The target is an ASCH domain-containing protein from Armatimonadota.

Target sequence: MAKKTWAQKMESGGDPEIETAAKDFSWVKAGTRILILNPRIVRDRVAKLGVGEFKTPAELREEWAGEYGADMTCPLTVGIFLRIVSEAAWDEHLAGAPLDSVTPFWRVVDPKSPLAKKLRCGQEFLAEMRAREAA

Starting nanobody binder, numbered sequentially along the chain: EVQLVESGGGLVQPGGSLRLSCAASDYTDFIIEMGWYRQAPGKGREFVAAIDWLDKTYYADSVKGRFTISRDNSKNTVYLQMNSLRAEDTAVYYCAARVVYRGLRTYWGQGTQVTVSS

All structures and binding outcomes here are computed, not measured.

What happens to binding in the D29→V mutant? It likely stays put. The binder's D29, in CDR1, forms a salt bridge with target K9, while valine makes no lasting contact. Binder Y37 picks up target D24, but the bridge appears dispensable in this parent, which remains the starting design.

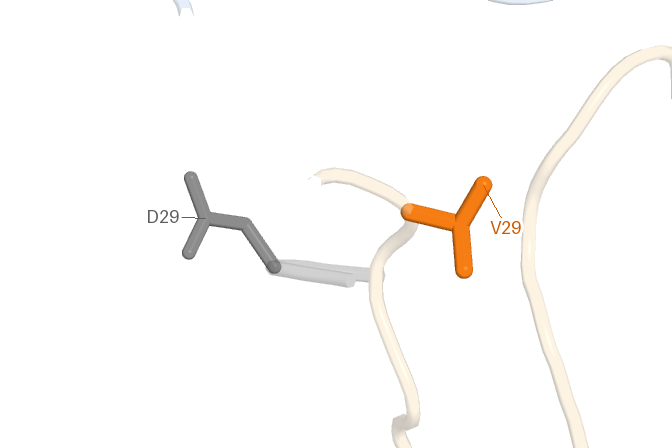
D29→V, with the old binder laid onto the new pose and no target residue near enough to draw; close-ups show old side chains in gray, new ones in orange and target residues in blue. Dashes in these pictures mark polar contacts in a single prediction; only those that persist from model to model count as bonds in the text.

Does K56→S disrupt the binder's association with the target? No, association is predicted to be unaffected. Neither lysine nor serine holds a contact from this CDR2 position, so the lost charge probably matters little. The parent keeps K56.

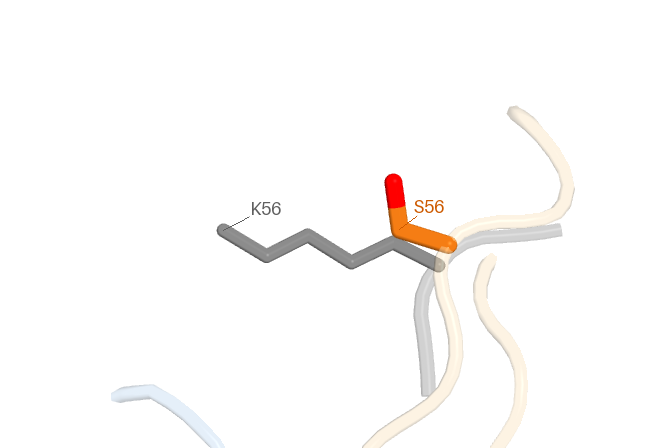
K56→S, with no target residue near enough to draw.

Does G103→N hurt or help binding? Neither, by prediction. The CDR3 glycine only grazes target G13, and asparagine only grazes target E17. Binder R102 gains a backbone hydrogen bond with target G14, while binder Y37 leaves target F25. The mutation is set aside.

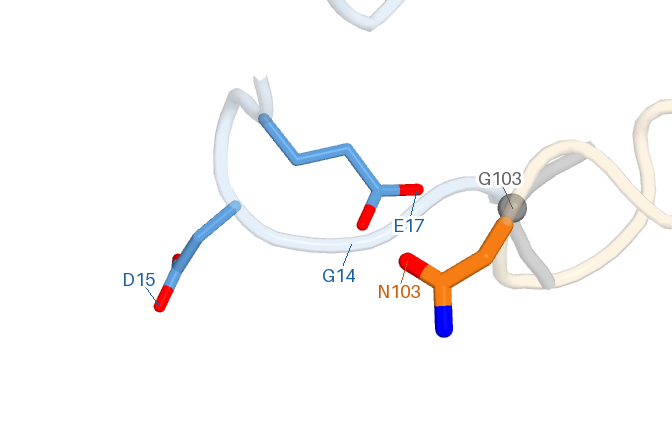
G103→N beside target G14, D15 and E17.

Would E33→D hurt how this binder sticks to the target? No, it likely has no real effect. The CDR1 glutamate lies against target L76, which the shorter aspartate hardly reaches, and binder Y37 loses target F25. Either acid puts a charge beside a hydrophobic side chain, so there may be little to lose. The parent is unchanged.

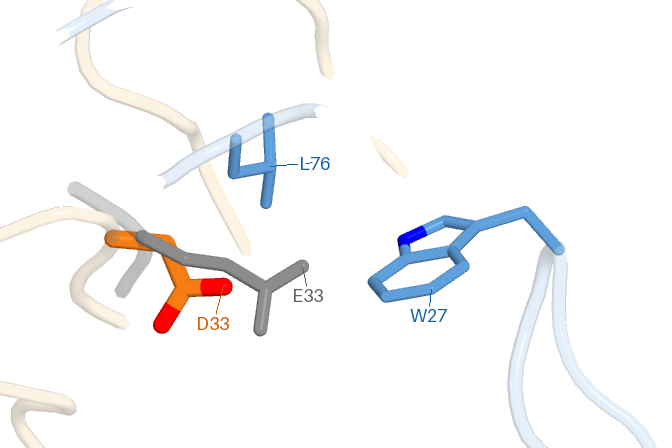
E33→D beside target W27 and L76.

Is F30→W a favourable change for binding? It is predicted to be neutral. In CDR1, phenylalanine meets target K9, I80 and I84. Tryptophan keeps K9 and I84 but trades I80 for S12, and binder Y27 reaches target M1. The larger ring seems to rearrange contacts without improving them, and F30 stays.

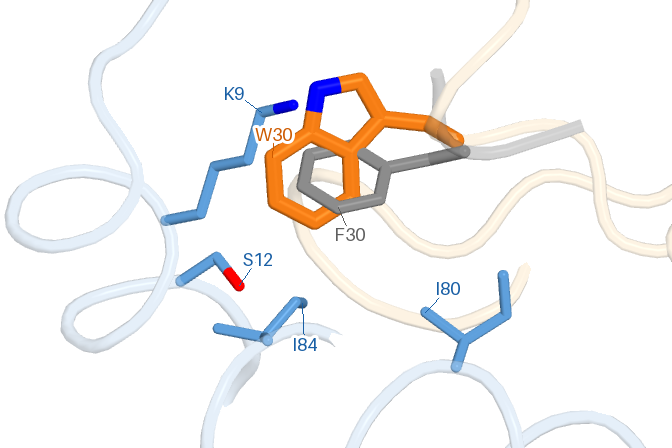
F30→W among target K9, S12, I80 and I84.

What happens to binding in the Y58→N mutant? It likely holds level. The CDR2 tyrosine rests against target S26 and W27, whereas asparagine just brushes S26. Binder L104 replaces binder Y37 against target F25, and binder D29 loses its packing with target K9. The ring appears inessential here, though the parent retains it.

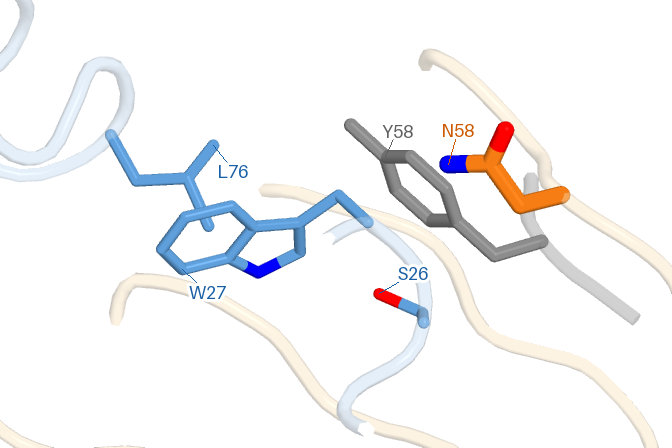
Y58→N beside target S26, W27 and L76.

Does V99→T disrupt association with the target? No, the prediction is essentially unchanged. This CDR3 position has no persistent target contact with either residue, so swapping a methyl for a hydroxyl probably goes unnoticed at the interface. V99 stays.

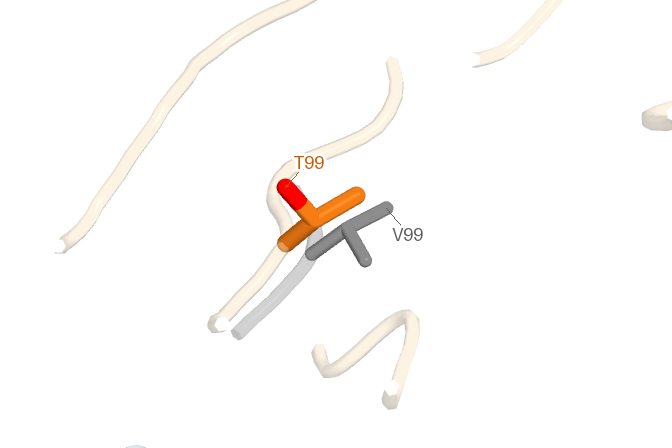
V99→T, with no target residue near enough to draw.

Does I32→H hurt or help binding? It is predicted to hurt. Both side chains reach from CDR1 to target L76 and I80, but in the mutant, binder F30 loses I80, while binder Y101 gains target S12. A bulky, polar ring may sit poorly against these aliphatic helix residues. The mutation is dropped.

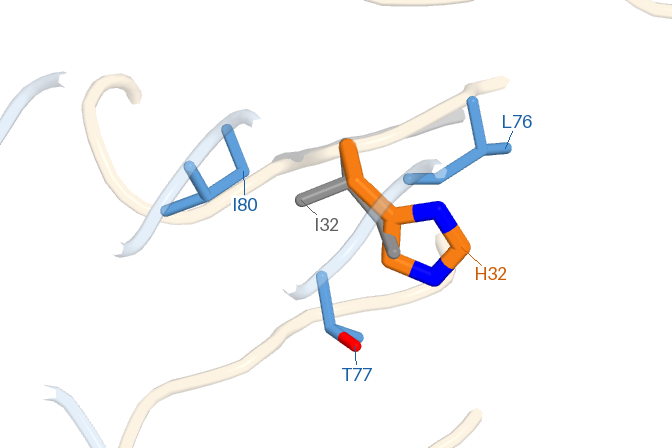
I32→H beside target L76, T77 and I80.

Would I32→A hurt how this binder sticks? No, it should help, actually. Alanine keeps target L76 but gives up I80, and binder D29 loses its packing with target K9. Lost contacts alone do not explain a gain. Taken with the histidine result, it suggests that space is tight and a small side chain lets the loop settle against the helix. This mutant becomes the parent.

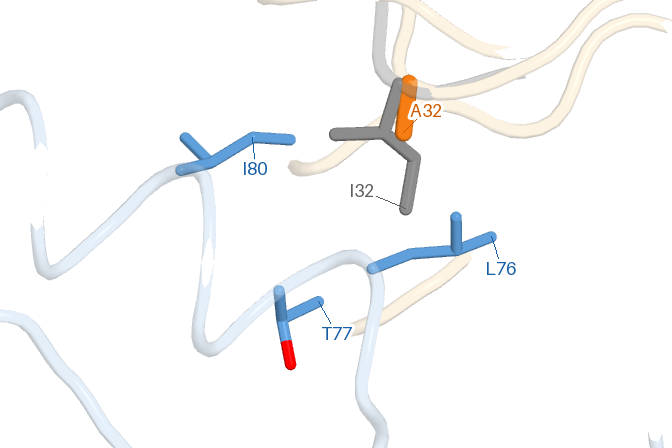
I32→A beside target L76, T77 and I80.

Is R102→K a favourable change? It is neutral in the prediction. Both CDR3 side chains are positively charged and only skim target G13, G14 and E17, so little changes. The parent keeps R102.

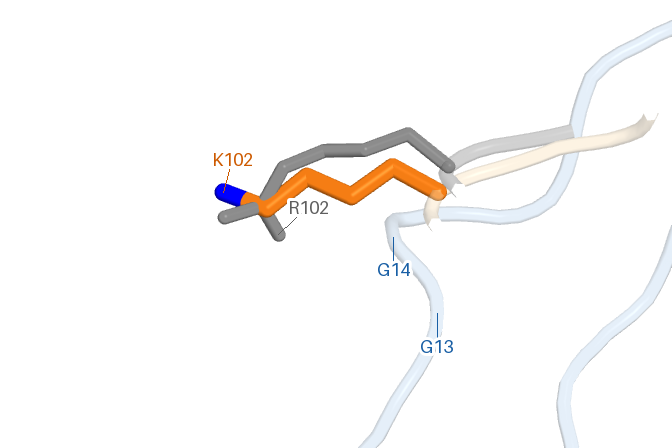
R102→K near target G13 and G14.

What happens to binding in the E33→I mutant? It likely goes up. Glutamate contacts target L76, while isoleucine contacts both L76 and W27, plausibly a better match because it brings no charge to this hydrophobic patch. Binder F30 gains target W6, binder F47 gains target W27, and binder W53 hydrogen-bonds to the backbone of target L76. Binder A32 and Y58 lose target L76 and S26, respectively. The new parent carries I32→A + E33→I.

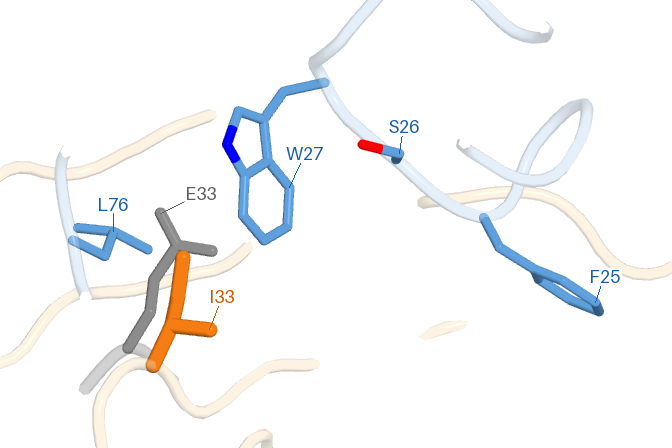
E33→I among target F25, S26, W27 and L76.

Does D26→S disrupt association with the target? No, association is expected to be unaffected. Neither residue makes a stable contact from this CDR1 position, and binder F30 slips off target K9 at no apparent cost. D26 stays.

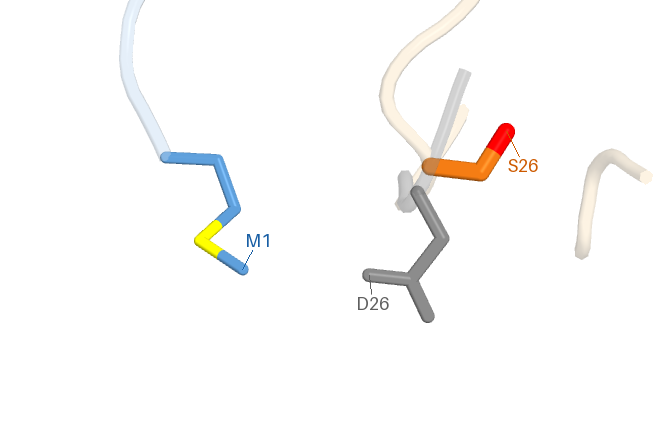
D26→S near target M1.

Does Y101→W hurt or help binding? It is predicted to help. The CDR3 tyrosine engages the target through a backbone-to-backbone hydrogen bond with G13. Tryptophan keeps that bond and also lies against target K4 and S12, so its broader ring probably adds useful surface.

The binder also repositions, so the gain may not be purely local. Its D29 forms a salt bridge with target K9, its A32 regains target L76, its F30 exchanges target W6 and I80 for S12, and its I33 leaves target W27. Y101→W joins the parent.

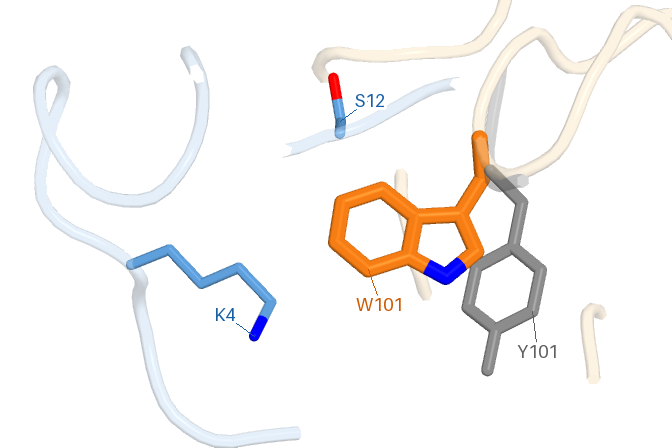
Y101→W beside target K4 and S12.

Would D29→Y hurt how this binder sticks? Yes, it is predicted to hurt. Aspartate's packing and salt bridge with target K9 give way to a tyrosine contact with target K4, and the binder moves. Its F30 trades target K9 and S12 for I80 and R83, its A32 loses target L76, and its I33 regains target W27. Since valine removed the bridge harmlessly in an earlier parent, the cost may come from the bulky ring displacing the loop, or from the bridge mattering more now. D29 is retained.

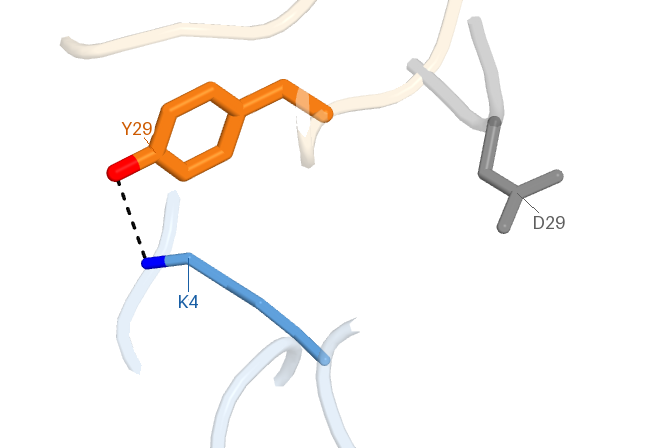
D29→Y near target K4, with the old binder laid onto the new pose.

Is I33→Q a favourable change? No, it is predicted to be strongly unfavourable. In this parent, isoleucine touches target F25 and L76, whereas glutamine touches W27 and L76 in an altered pose. Binder W53 loses its hydrogen bond to the backbone of target L76, and binder F30 swaps target S12 for W6 and I80. Binder R71 moves away from the like charge of target K118, but that does not compensate. Even an uncharged polar group seems to suit this patch poorly, so I33 stays.

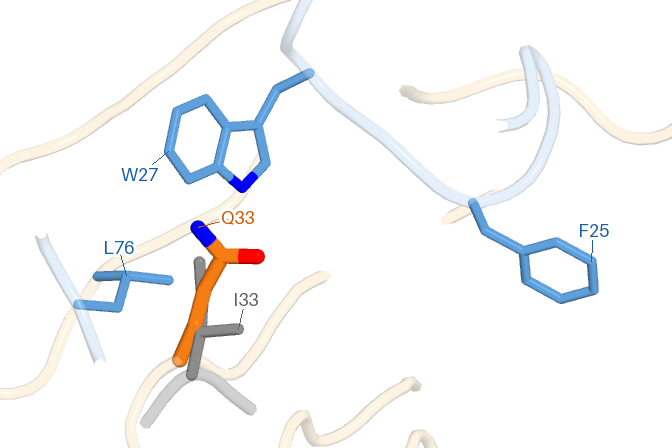
I33→Q among target F25, W27 and L76.

What happens to binding in the L54→W mutant? It likely goes up. The CDR2 leucine contacts target P114 and K118, and tryptophan adds G79 and L115. The large ring appears to span the two helices, helped by the room that glycine leaves. Binder W53 exchanges its hydrogen bond to the backbone of target L76 for one from its own backbone to target K118, and binder R71 no longer sits near that lysine. The mutation is kept.

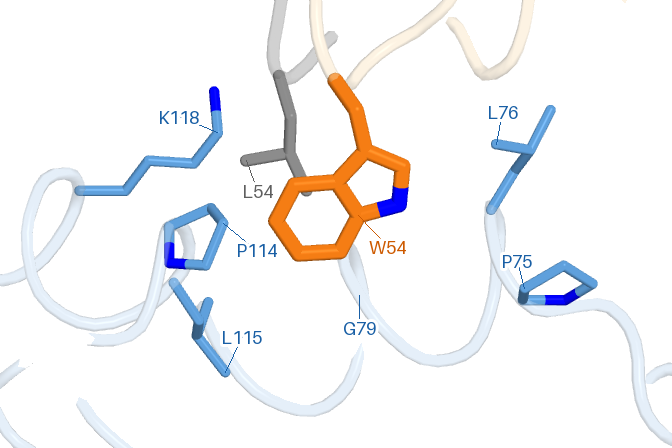
L54→W among target P75, L76, G79, P114, L115 and K118.

The best design carries I32→A + E33→I + L54→W + Y101→W. It is predicted to bind far better than the starting nanobody, with a confidently modelled interface.

Final sequence: EVQLVESGGGLVQPGGSLRLSCAASDYTDFIAIMGWYRQAPGKGREFVAAIDWWDKTYYADSVKGRFTISRDNSKNTVYLQMNSLRAEDTAVYYCAARVVWRGLRTYWGQGTQVTVSS

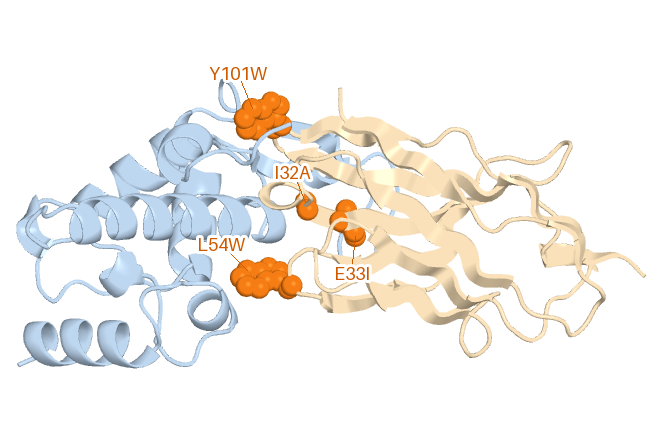
The final complex, with the target in pale blue, the binder in pale orange and the side chains that differ from the start as orange spheres.

The predictions favour a binder that covers the target's hydrophobic helix face, from L76 to I84, with side chains sized to fit. Beside target L76, they favour a small residue at binder position 32 and a nonpolar, branched one at 33, which also reaches target F25. Large aromatics are favoured on the flanks: binder W54 against target G79, P114, L115 and K118, and binder W101 against target K4 and S12, with its backbone bonded to G13.

The modelled interface also rests on binder positions that were never varied, so their preferences are untested. W53 lies against target G79, I80, R83, L115 and K118, V100 against T77, I80 and F81, and L104 against I36 and T77. Salt bridges join binder D29 to target K9 and R83, and binder R98 to target E19.

On the binder, the predictions argue against histidine at 32, acidic or amide side chains at 33 and tyrosine at 29. They show little to gain from the mutations tried at 26, 30, 56, 58, 99, 102 and 103. Above all, they favour close-fitting nonpolar residues around target L76, with broad aromatic rings on either side.